# Shaping a minibinder against a Toprim domain protein

Our target was a Toprim domain-containing protein from Candidatus Verstraetearchaeota.

Target sequence: MKSYRYYLEMVNEIRSIIEEMNYNLSMVIVEGRNDEKVLRDFGLKIPVYRFRETGLPNFIFIEEITKKFKGKHITILLDFDEKGIEMANYLSRELESKGVKIDYHFRNTLGKLMIKEGIRHIEEISAIKRKAEI

The site was mostly helical, running from E82 to R93 and from N108 to I115, with loops contributing F80, D81, I119 and R120. Facing it was a helical minibinder of 72 residues.

Starting design: MSEAERRLEEVRERERTRKARFQFQLQKYIERAQNGEASDEAFDEIMDLGFQYEEKSAEDEAEIAELERLLQ

Predicted starting complex, target first:
Amino acid sequence: MKSYRYYLEMVNEIRSIIEEMNYNLSMVIVEGRNDEKVLRDFGLKIPVYRFRETGLPNFIFIEEITKKFKGKHITILLDFDEKGIEMANYLSRELESKGVKIDYHFRNTLGKLMIKEGIRHIEEISAIKRKAEI
Amino acid sequence: MSEAERRLEEVRERERTRKARFQFQLQKYIERAQNGEASDEAFDEIMDLGFQYEEKSAEDEAEIAELERLLQ
Repeated sequence: MKSYRYYLEMVNEIRSIIEEMNYNLSMVIVEGRNDEKVLRDFGLKIPVYRFRETGLPNFIFIEEITKKFKGKHITILLDFDEKGIEMANYLSRELESKGVKIDYHFRNTLGKLMIKEGIRHIEEISAIKRKAEI
Repeated sequence: MSEAERRLEEVRERERTRKARFQFQLQKYIERAQNGEASDEAFDEIMDLGFQYEEKSAEDEAEIAELERLLQ
């Protein structure tokens, strides 16, 4: 059984991860608006690109990211299900080939916490915060 | 059925099988992690497996695209 203190500690840990991202990365790719909203609520301050909401062909999205972030460190926070992992790896391969530096540390650190709590979608992180509230 | 059509079906089935296998392995890891039975090393292994599967999927998608062009 998990306590209020357990969830409060997890919220603090997630906020700490997000704060490190603010200082170490130039941008985060997410799937959609709800994912960005949750990350912003946990303190994310750097630019966010929403992969699915652009409506652009993948190659155009990749060219846009490359123009702005070549030589910069970014991470990709898509969902931790089979489809999301496949797409994140595809984007990582394409962007790295064009000179963008892909971070895997923050992605994997957050993924471990999420899966431990039985959530796989970025927007579901808000449920942890609700469980930490009195 | 032509040779190209037969090959296209083979490549598509290979890709479907690969995706199903990764989904199964990911689900097994998730269940162990929720029970406190999975290590950080196991997570790293499943994520590395995801990279291997994506690489092979990229190869299959390229072959599928070529075969579809030939069948137009």

All the structures and binding effects here were computed, and none was measured. In each round, a script made replacements in the best design so far, which I call the template. Residues numbered 80 or above belong to the target, and all lower numbers to the binder.

## 1. F51L and E54A

We began with F51L and E54A, and predicted affinity fell sharply. In the binder's second helix, F51 had rested against N89 and Y104, while E54 met N89 and Y90 and formed a salt bridge with R93. The variant could not be placed reliably, and we could not separate the two effects.

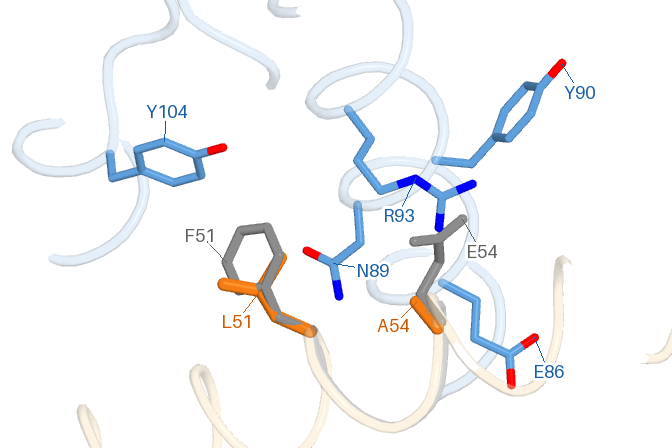
Binder replacements F51L and E54A near target N89, Y90, R93 and Y104, with old side chains gray, new ones orange and target residues blue. The close-ups each come from a single predicted structure, whose polar contacts are dashed; the discussion ignores those that don't recur across predictions.

## 2. F22L

With F22L, predicted affinity was lower. The ring of F22, in the first helix, had lain against E82 and I85. Leucine kept the hydrophobic character but perhaps lacked the broad, flat surface, though the binding mode was too uncertain to tell.

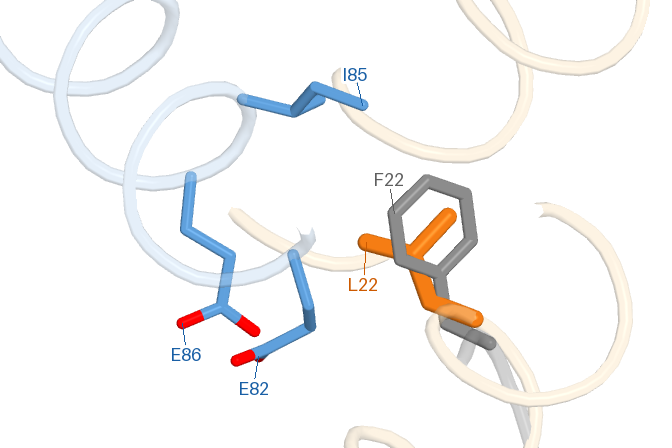
F22L beside target E82, I85 and E86.

## 3. E54S

E54S raised predicted affinity and gave us a new template. Serine traded the salt bridge with R93 for a hydrogen bond and stayed against N89, while binder K19 gained packing on E86. A short, neutral side chain may have let the helix sit closer to the target.

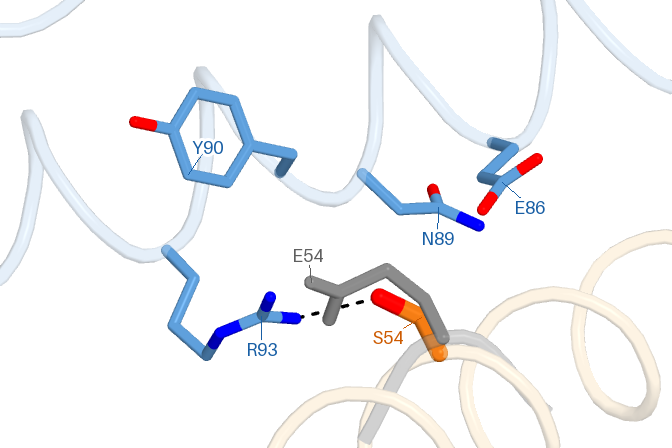
E54S among target E86, N89, Y90 and R93.

## 4. I30Y

I30Y was expected to enhance affinity, so we carried it forward. From the first helix, isoleucine had packed only on R120. Tyrosine kept that contact, added I115 and hydrogen-bonded to the backbone of F80. This pairing of a broad ring with a polar tip probably outweighed the loss of K19's packing on E86.

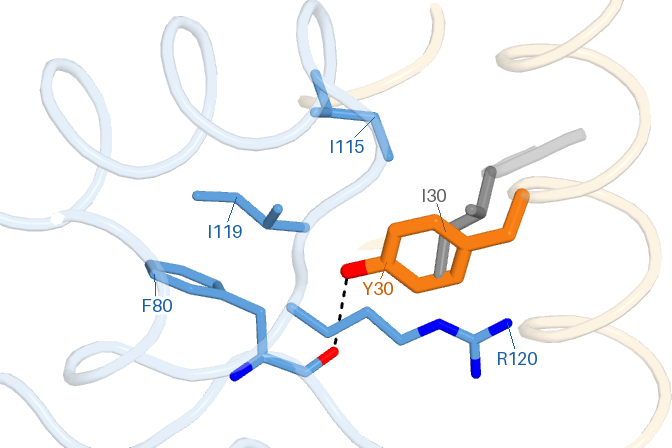
I30Y with target F80, I115, I119 and R120.

## 5. F22V

Predicted affinity dropped steeply with F22V. Where phenylalanine had covered E82 and I85, valine made no lasting contact, and nearby binder L26 lost E82 as well. Valine was probably too short to span the gap.

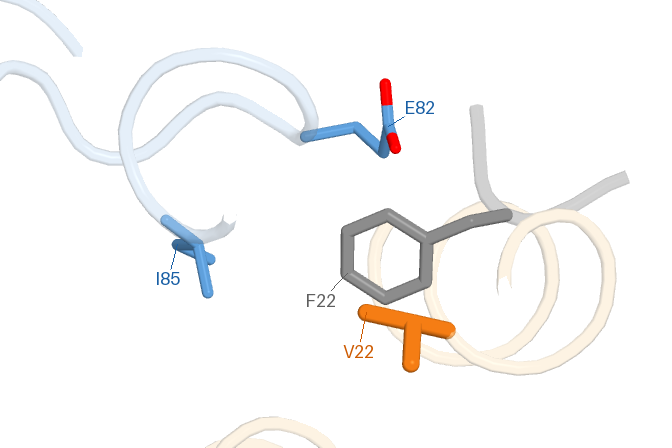
F22V opposite target E82 and I85.

## 6. F43Y and G50K

Together, F43Y and G50K gave much lower predicted affinity. In the second helix, F43 had nestled among F80, N108, G111, K112 and I115, and the backbone of G50 had hydrogen-bonded to N89. No dependable arrangement emerged for the variant. An added hydroxyl or a long lysine could each have crowded a close fit, but neither was tested alone.

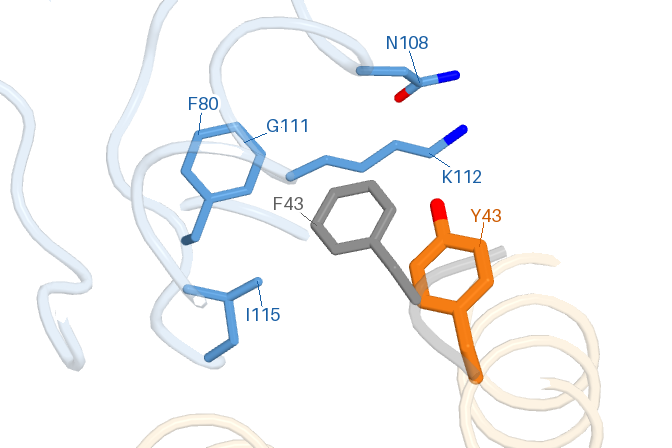
F43Y, with the variant laid onto the earlier design's pose, among target F80, N108, G111, K112 and I115.

## 7. E55G

E55G left predicted affinity about the same. This second-helix position only grazed R93, before and after, so the glutamate seemed to contribute little. Binder F51 picked up contacts with N89 and R93 to no net benefit, and we kept the template.

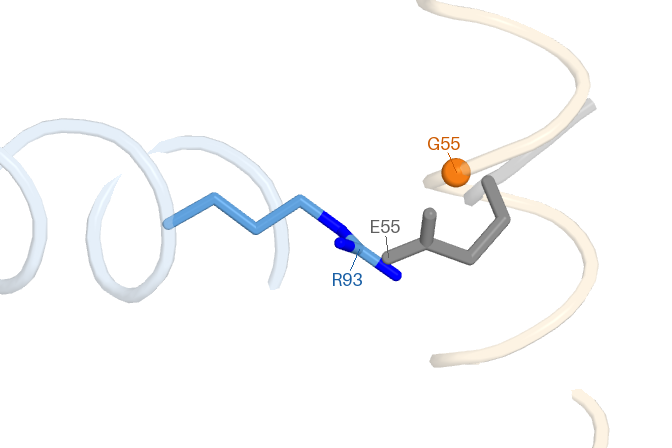
E55G near target R93.

## 8. D44M

For D44M, predicted affinity was essentially unchanged. Aspartate in the second helix had formed a salt bridge with K112, whereas methionine lay against both K112 and N108. Packing apparently made up for the lost charge pair, and D44 stayed.

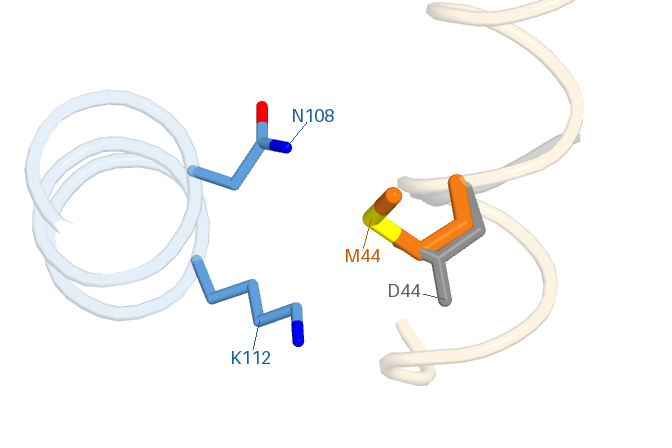
D44M beside target N108 and K112.

## 9. Y30S

Y30S was expected to reduce affinity. Serine hydrogen-bonded to R120 but gave up tyrosine's packing and its bond to the F80 backbone. Binder F43 and M47 also lost F80, and L26 lost E82, despite gains at Q34 and F51. The ring may have helped seat its neighbors too.

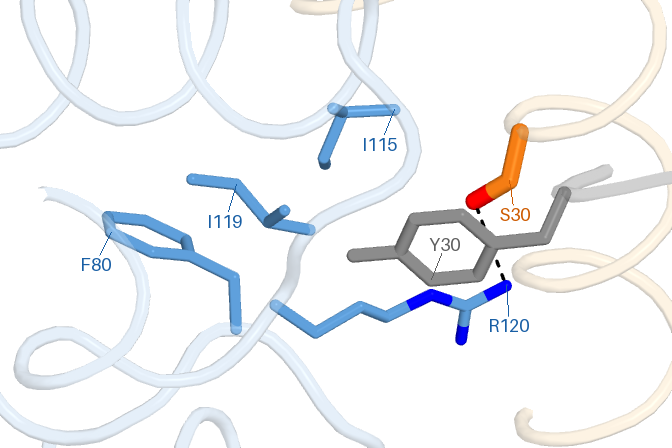
Y30S with target F80, I115, I119 and R120.

## 10. A38I

Predicted affinity fell with A38I, in the binder's connecting loop. Both side chains rested on I115, and binder Y53 even gained packing and a hydrogen bond with E82. The contacts did not explain the decline.

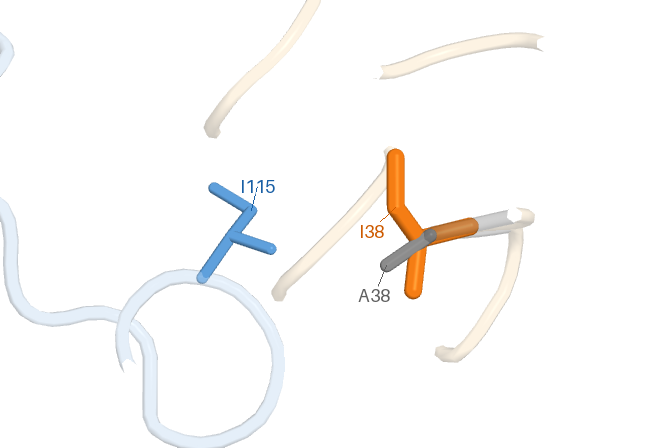
A38I next to target I115.

## 11. E55L and A58P

The pair E55L and A58P was expected to reduce affinity greatly. Both original residues had just brushed R93. Leucine now packed against it and binder F51 gained N89, while proline had no stable contact. Proline lacks the backbone hydrogen a helix needs and may have distorted the second helix, but this round could not isolate its effect.

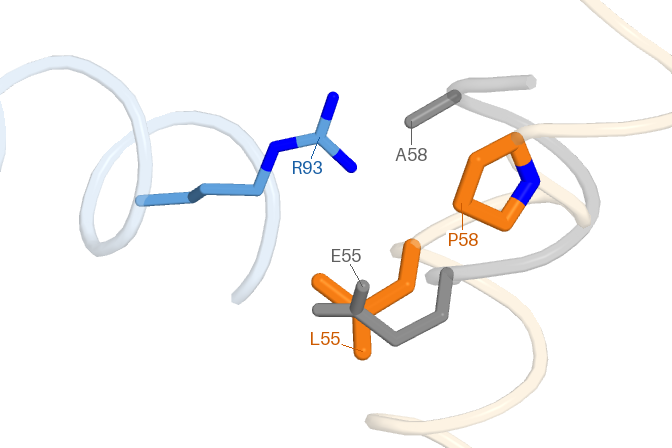
E55L and A58P near target R93.

## 12. Y30D

With Y30D, predicted affinity was lower. Aspartate made a salt bridge with R120, and binder D40 gained one with K116, but the I115 packing and the bond to the F80 backbone disappeared. As with serine, engaging R120 seemed a poor substitute for tyrosine's reach.

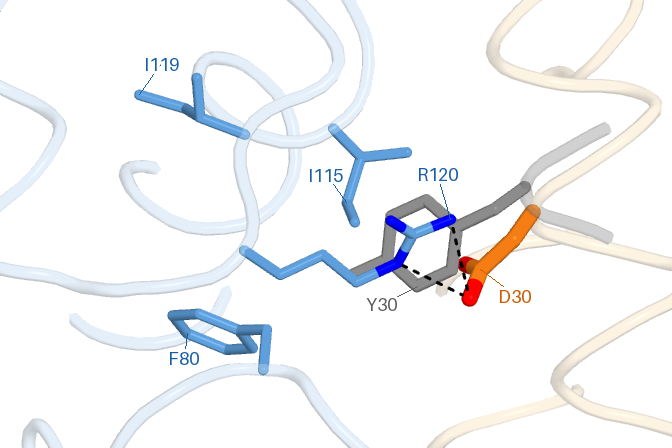
Y30D with target F80, I115, I119 and R120.

## 13. F22R

F22R brought a large fall in predicted affinity. You might imagine arginine pairing with E82, but the variant had no trustworthy placement on the target. Taken with leucine and valine, this suggested that the surface over E82 and I85 favored a large, flat, nonpolar partner.

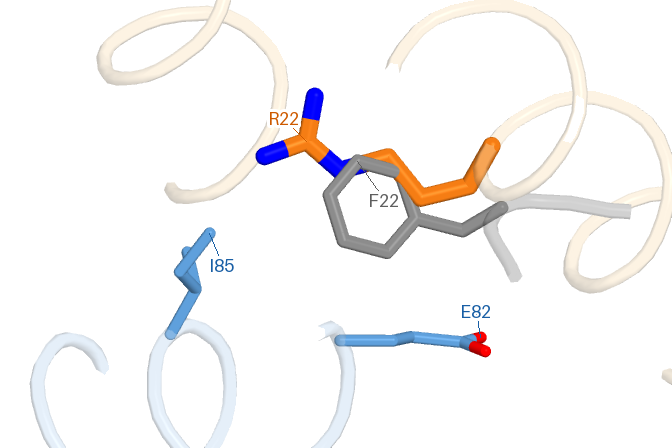
F22R facing target E82 and I85.

## 14. F51Q and S57N

With F51Q and S57N, predicted affinity rose substantially, and this variant became the template. F51 had by now been only skimming N89, whereas glutamine packed against it, plausibly a better match for that polar residue. Position 57, further along the second helix, barely reached E86 either way.

Elsewhere in the binder, S54 gained a hydrogen bond to the E86 backbone, and Y53 packed on and hydrogen-bonded to E82. The helix may have settled more snugly, though Y53 had gained the same contacts in round 10, where predicted affinity fell. Neither replacement could be credited alone.

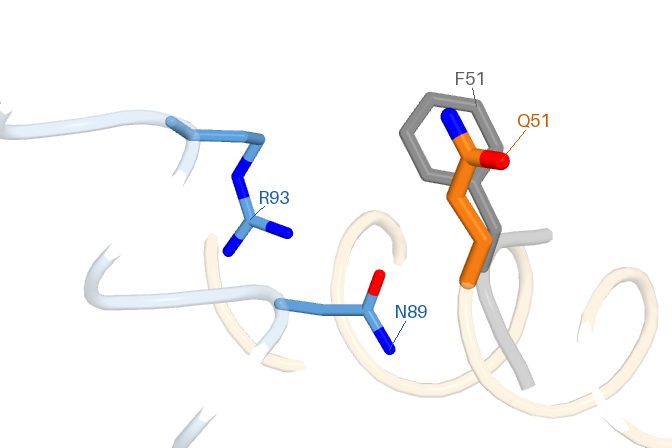
F51Q beside target N89 and R93.

## 15. Q27F

Predicted affinity hardly moved with Q27F. Glutamine in the first helix had been at the fringe of R120, and phenylalanine found no consistent partner. A ring apparently offered little with nothing to lie against, so the template stood.

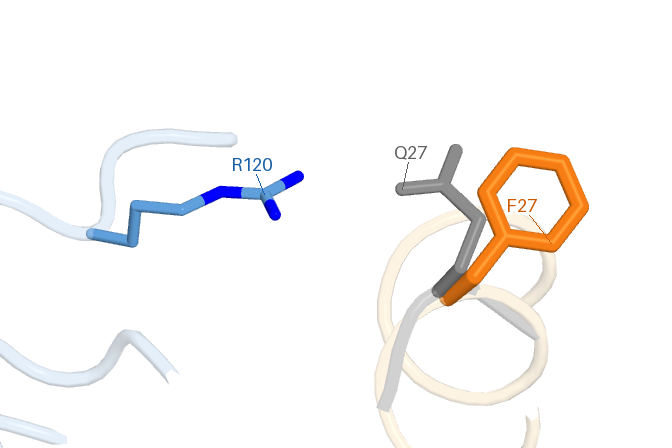
Q27F near target R120.

## 16. Q23R and A33Q

Q23R and A33Q, both in the first helix, lowered predicted affinity. Arginine added a salt bridge to the existing packing on E82. Glutamine kept alanine's contact with I115, hydrogen-bonded to its backbone and reached G118. Yet Q51 lost N89, Y53 lost its packing on E82, and S54 lost its bond to the E86 backbone. Gains on one helix may have unseated the other, though we could not say which replacement was responsible.

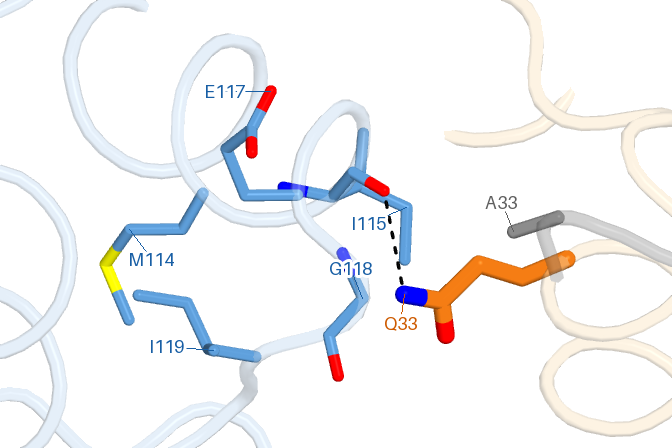
A33Q beside target M114, I115, E117, G118 and I119.

## What this target wants from a binder

The best design came from round 14 and carried I30Y, F51Q, E54S and S57N. Its predicted affinity was much higher than that of the starting design, and its interface was modelled with confidence.

Final design: MSEAERRLEEVRERERTRKARFQFQLQKYYERAQNGEASDEAFDEIMDLGQQYSEKNAEDEAEIAELERLLQ

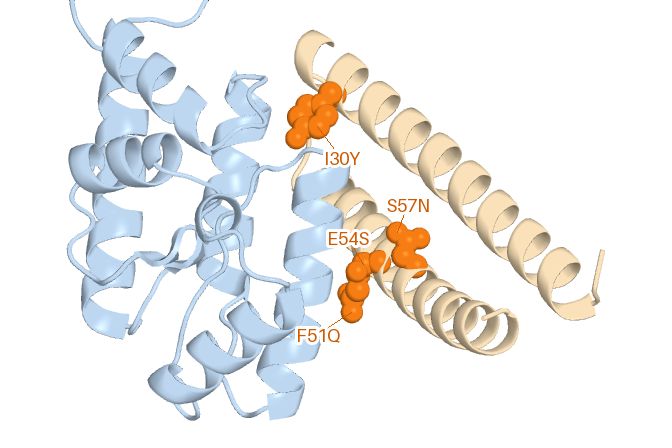
The final complex, with the target pale blue, the binder pale orange and side chains that differ from the start as orange spheres.

So what did the predictions favor? On the binder's first helix, they favored phenylalanine at 22, over target E82 and I85, and tyrosine at 30, reaching I115, R120 and the F80 backbone. L26 and the second helix's F43 and M47 supplied further nonpolar packing, although none was varied alone.

Along the target's polar stretch from E82 to R93, they favored neutral side chains able to hydrogen-bond: a small serine at 54 and, as a pair, glutamine at 51 and asparagine at 57, with Y53 bonding to E82. Positions 27, 44 and 55 tolerated the single replacements we tried.

The predictions argued against smaller or charged residues at 22 and 30 and against isoleucine at 38. More tentatively, since these came in pairs, they discouraged extra bulk at 43 and 50 and proline within the second helix. Above all, they favored a close fit along both helices, and a new salt bridge was no guarantee of higher predicted affinity.